A binder for this site on coenzyme PQQ synthesis protein D (PqqD), from Bacillota, faces a mixed chemical problem. Leucines and aromatic rings lie beside charged and amide side chains, across helices and the loop at the N-terminus, so covering the greasy patches risks burying polar groups without partners. The binder here was a nanobody, numbered sequentially along its chain. All structures and outcomes below were computed with a structural model, and although plausible, none was verified by measurement.

Target: MNNLLDFIPVKNEKYTWVENENGLISIIIKRDGFVDKLMQKAFNTPKKTTVDLDEIGSLVWKNINGKNSIEKIGNILIEHLNDTDFIYERLAKYIQMLNNNDFITFKK

Starting nanobody: QVQLQESGGGLVQAGGSLRLSCAASGSTVSKYAMGWYRQAPGKQREFVAISFLLLDYVAGSVKGRFTISRDNAKNTVYLQMNSLEPEDTAVYYCNVFIGRADYWGQGTQVTVSA

Predicted complex (target, then binder):
Amino acid sequence: MNNLLDFIPVKNEKYTWVENENGLISIIIKRDGFVDKLMQKAFNTPKKTTVDLDEIGSLVWKNINGKNSIEKIGNILIEHLNDTDFIYERLAKYIQMLNNNDFITFKK
Amino acid sequence: QVQLQESGGGLVQAGGSLRLSCAASGSTVSKYAMGWYRQAPGKQREFVAISFLLLDYVAGSVKGRFTISRDNAKNTVYLQMNSLEPEDTAVYYCNVFIGRADYWGQGTQVTVSA
Repeated sequence: MNNLLDFIPVKNEKYTWVENENGLISIIIKRDGFVDKLMQKAFNTPKKTTVDLDEIGSLVWKNINGKNSIEKIGNILIEHLNDTDFIYERLAKYIQMLNNNDFITFKK
Repeated sequence: QVQLQESGGGLVQAGGSLRLSCAASGSTVSKYAMGWYRQAPGKQREFVAISFLLLDYVAGSVKGRFTISRDNAKNTVYLQMNSLEPEDTAVYYCNVFIGRADYWGQGTQVTVSA
């Protein structure tokens, strides 16, 4: 039976993203459908929304490539930060956030 | 508005066992990370265990003694604590991570006497 560590995440291609000057990632949610454009004109709402990732979230995102398992990503982070308990706690929560927002999927 | 209710704490002699339970209400929590943290007097809250998508992980300090598990039908997470030591004395808090926020229970006291 597979657990989270065996899963291989893939970035959802409908979301673009940028790496800022600090190396931190922002995921961009464009609001450009017909209804969205009407709301932008009528209510002056923004054309896009960003989700800004912190240092650990950004490292997770950068290592999601459709080839790395969650375990591989975790090992890379542990080598970088040298704190296994912290990494497993944070990794579970970051993967949950990314998956629940549809920013990633998992290979079958 | 998820609510978490811990139970199962108490006084136990060193070497003994306790099983903590955390029942969630107000939201189904099966798809969210749930865990246990503890806080001893005068210390910061420390991570104990987390469960998410069949991953069950416990902190190195309690590995081999504590086990986290879930019963999604009961919307409940458990912490089985074996081989308890006086240093395990703390208030134990249940946690669920929803959206971008942590939600906490009231805590349950575990006291391990020598």

Each variant was compared with the reference, the best design up to that point, which at first was the starting nanobody.

The first edit, A59->L, enlarged a CDR2 alanine that only grazed target D85. It was predicted to diminish binding greatly. The model could not place the variant reliably, and so faint an original contact does little to explain why.

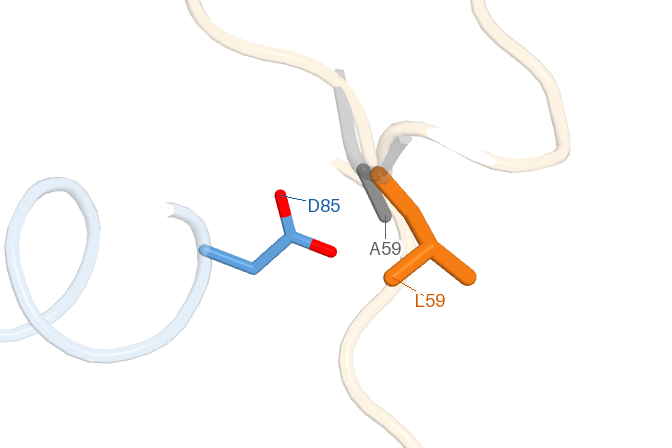
A59->L laid onto the earlier pose near target D85, with the old side chain gray, the new one orange and target residues blue. Throughout, dashed lines are the polar contacts of just the one model drawn; the text follows the consensus of the predictions, so the two can differ.

K31->W replaced a CDR1 lysine that brushed target Q96. Predicted binding fell sharply, and no dependable pose emerged. There was little contact to lose, so the cause may lie in the loop's tolerance for a bulky ring.

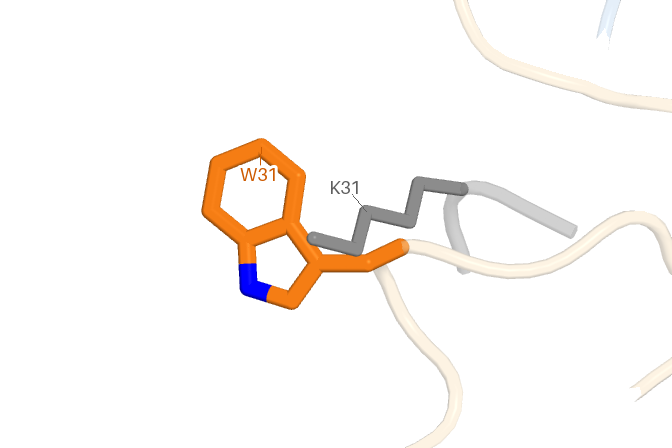
K31->W, with no target residue close enough to be drawn.

In CDR2, L54->I altered a leucine resting against target N3. This was predicted to diminish binding severely, leaving the docking uncertain. Isoleucine is the same size as leucine but branches next to the backbone, which may have restricted the shape of the loop.

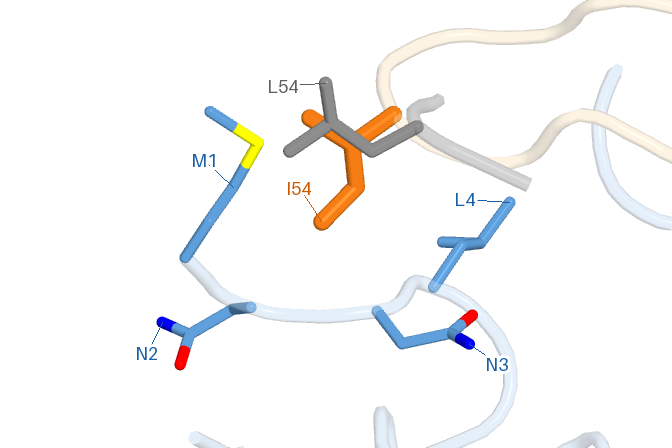
L54->I beside target M1, N2, N3 and L4.

F97->H changed a CDR3 residue that lay against target K93 and hydrogen-bonded through its backbone to Q96. A large drop in binding was predicted, with no trustworthy complex. The smaller, more polar histidine was probably a poorer cover for the lysine's hydrocarbon stem.

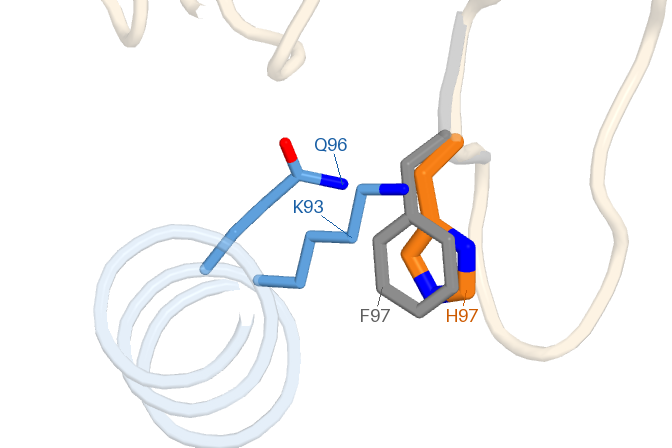
F97->H laid onto the earlier pose, with target K93 and Q96.

Y57->K removed a CDR2 tyrosine that hydrogen-bonded to target D85 and leaned on both D85 and Y88. The model predicted much diminished binding and settled on no clear arrangement. Lysine could in principle pair with the aspartate, but that apparently did not replace a flat ring.

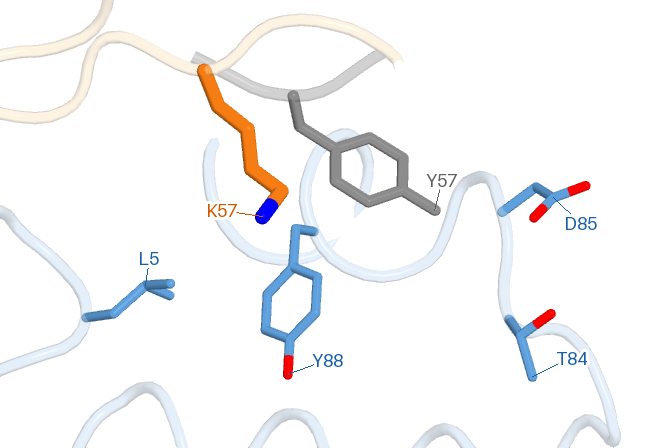
Y57->K among target L5, T84, D85 and Y88.

L55->V shortened a CDR2 leucine in contact with target L4 and L5. Binding was predicted to suffer heavily, and the pose became unreliable. Valine, with less reach and a branch beside the backbone, may have been unable to meet those leucines.

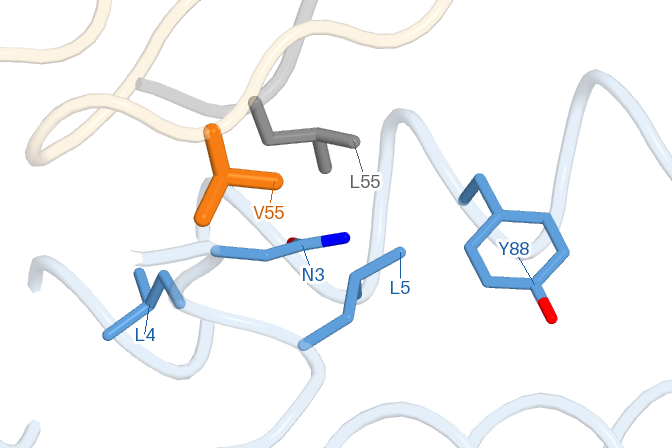
L55->V near target N3, L4, L5 and Y88.

In CDR1, Y32->N exchanged a ring lying on target Q96 for a small amide. Predicted binding was essentially unchanged, and the reference stayed. The asparagine only skimmed target Q96 and N100, suggesting that the ring's contact had contributed little.

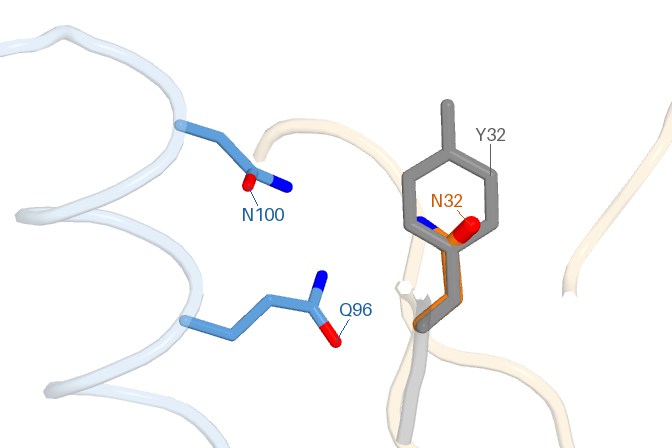
Y32->N with target Q96 and N100.

Next door, A33->N modified an alanine whose backbone hydrogen-bonded to target Q96. The edit was predicted to diminish binding drastically, and no convincing pose was found. Asparagine keeps the same backbone groups, so the likelier trouble was a polar side chain enclosed without suitable partners.

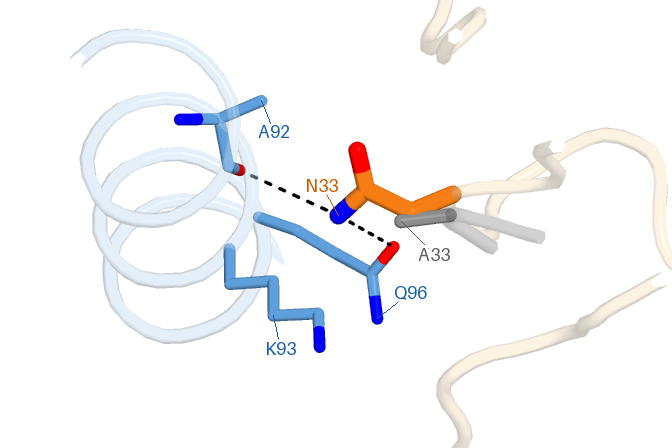
A33->N facing target A92, K93 and Q96.

L54->G removed the CDR2 side chain that rested on target N3. This was predicted to boost binding, and the variant became the reference. The glycine made only glancing contact with target N2, N3 and L4, so added packing cannot explain the gain. Together with the isoleucine result, it suggests that the loop benefited from backbone freedom here.

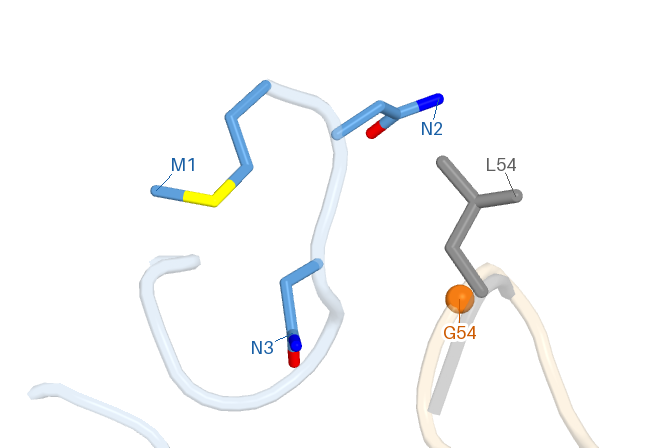
L54->G beside target M1, N2 and N3.

With G54 in place, L55->T replaced a leucine that now touched target Y88 as well as L4 and L5. The prediction was for far weaker binding, without a well-defined complex. Threonine shares valine's short, branched shape and probably failed for a similar reason.

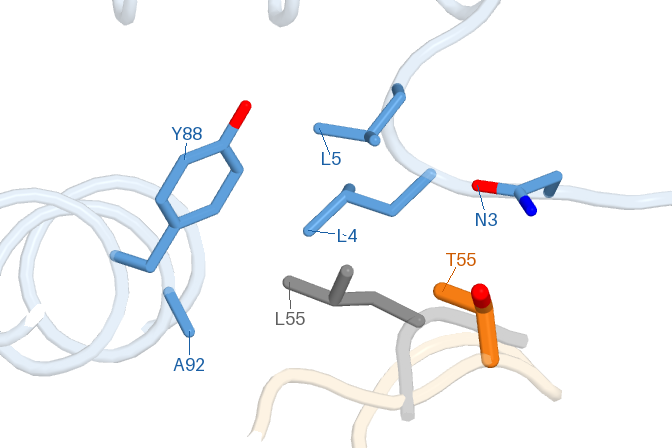
L55->T laid onto the earlier pose, with target N3, L4, L5, Y88 and A92.

L55->R swapped that same leucine, still against target L4, L5 and Y88, for a long, charged side chain. The model predicted a boost in binding, and the edit was carried forward. The arginine lay along target N2, N3, L4 and F7 and hydrogen-bonded to the backbone of M1, so its flexible stem and polar tip seem to have suited this partly polar stretch.

The pose also shifted. Binder F52 and L53 reached target F106, and binder Y32 reached N100, while binder F47, I50 and F52 lost their contacts with target D85, E89 and L4, respectively. The gain may therefore reflect the whole rearrangement.

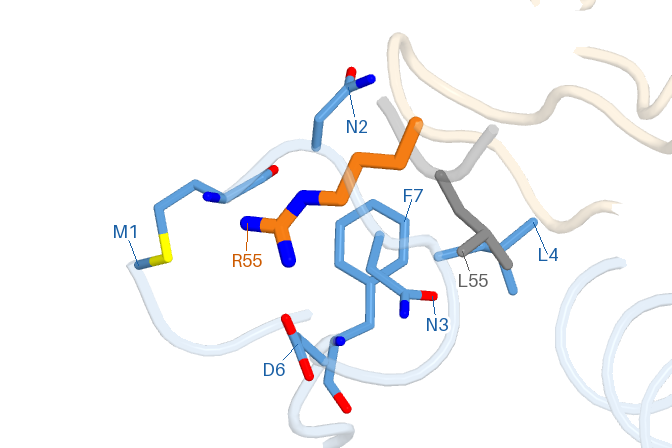
L55->R with the old binder laid onto the new pose, near target M1, N2, N3, L4, D6 and F7.

A33->I enlarged the CDR1 alanine whose backbone bonded to target Q96. It was predicted to boost binding and gave the next reference. Isoleucine kept the hydrogen bond and nestled against target A92, K93 and Q96, probably filling space with a nonpolar surface that asparagine could not offer. Elsewhere, binder I50 and F52 gained contact with target L4, and binder F97 with M97, while binder Y32 left target N100 and binder I50 left K93.

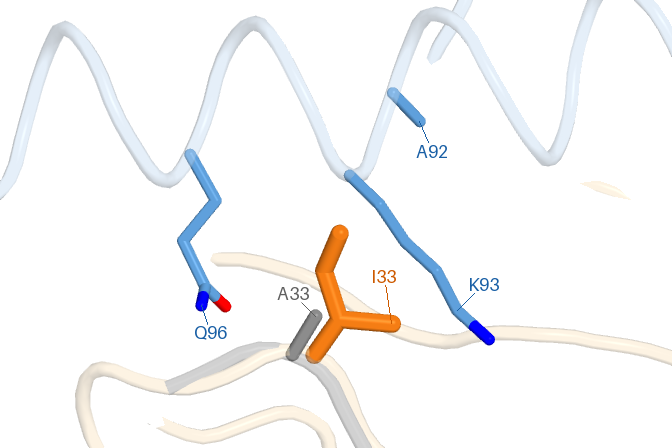
A33->I against target A92, K93 and Q96.

I50->T altered a CDR2 isoleucine that sat against target L4 and E89. Predicted binding diminished, though less steeply than in the earlier losses. Threonine retained only a faint touch on target L4, consistent with a need for hydrophobic bulk here.

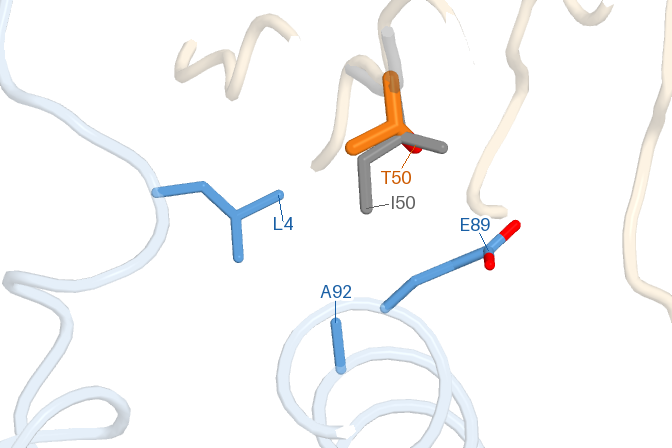
I50->T near target L4, E89 and A92.

I33->K put a charge in place of the isoleucine that contacted target A92, K93 and Q96. Binding was predicted to diminish greatly. Yet the lysine formed a salt bridge with target E89, still touched A92 and K93, and kept the backbone bond to Q96, while binder R55 gained a bond to the backbone of target N3. Against that, binder Y37 lost its hydrogen bond to target K93, and binder F52 left F106. Burying a positive charge beside target K93 probably cost more than the salt bridge returned.

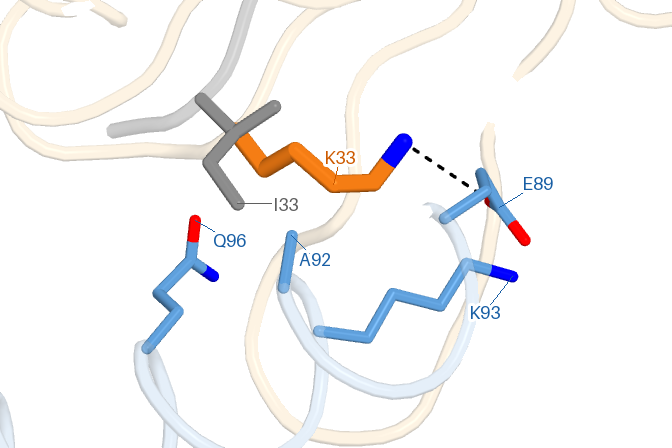
I33->K among target E89, A92, K93 and Q96.

R55->F placed a ring where the CDR2 arginine ran along target N2, N3, L4 and F7. A steep loss of binding was predicted, and the model found no secure placement. Rigid bulk apparently could not follow this stretch as the more pliable arginine, or leucine before it, had done.

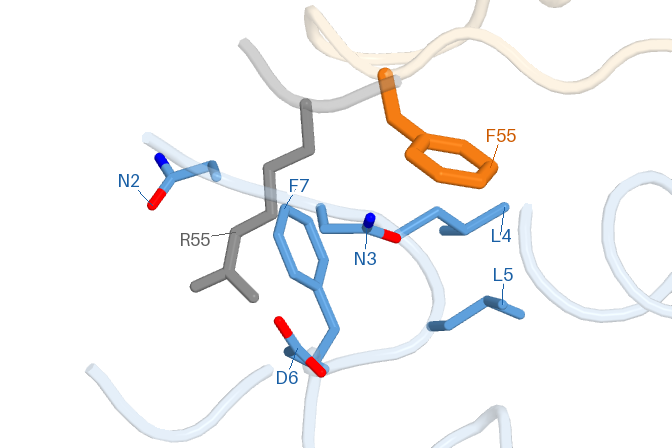
R55->F beside target N2, N3, L4, L5, D6 and F7.

Y57->H changed the CDR2 tyrosine, which by now lay against target L5 and Y88. The edit left predicted binding about level and was not adopted. Histidine kept both contacts. Although lysine had been tried in an earlier pose, the two results suggest that a ring mattered more than the tyrosine's hydroxyl.

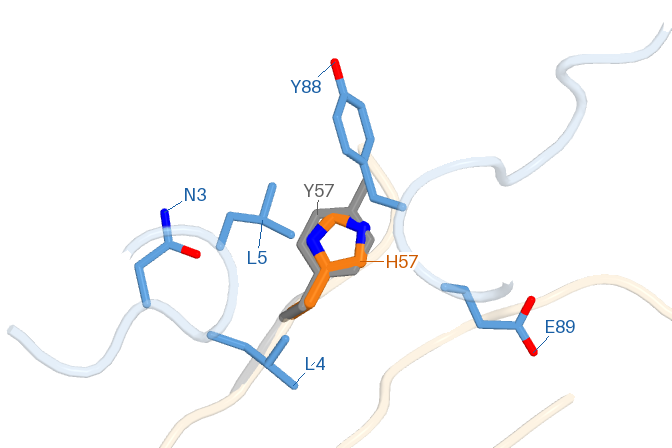
Y57->H with target N3, L4, L5, Y88 and E89.

The best design overall carried A33->I/L54->G/L55->R. It was predicted to bind far better than the starting nanobody, with a confidently modelled interface.

Final nanobody: QVQLQESGGGLVQAGGSLRLSCAASGSTVSKYIMGWYRQAPGKQREFVAISFLGRDYVAGSVKGRFTISRDNAKNTVYLQMNSLEPEDTAVYYCNVFIGRADYWGQGTQVTVSA

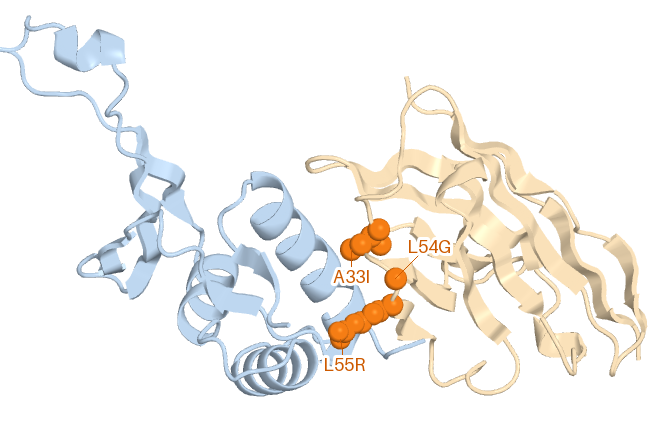
The final complex, with the target pale blue, the binder pale orange and side chains that differ from the start as orange spheres.

Along the target's helix, the predictions favor nonpolar cover: isoleucine at binder position 33 against target A92, K93 and Q96, isoleucine at 50 against L4 and E89, and phenylalanine at 97 against K93 and M97. The backbones of binder residues 33 and 97 bond to target Q96. Binder Y37 and D102 supply polar partners for target K93, and Y37 also for E89, although neither binder residue was varied.

Around the target's N-terminus, the predictions favor glycine at binder position 54, a long, flexible arginine at 55, and a ring at 57 against target L5 and Y88. Also untested were binder F52 and L53, which cover target F106, and binder D56, whose backbone pairs with target N2 and L4. Position 32 appears tolerant.

The model disfavors polar or charged replacements at binder positions 33, 50 and 97, even one that adds a salt bridge. It also argues against branching next to the backbone at 54 or 55, phenylalanine at 55, lysine at 57, and the bulkier residues tried at 31 and 59.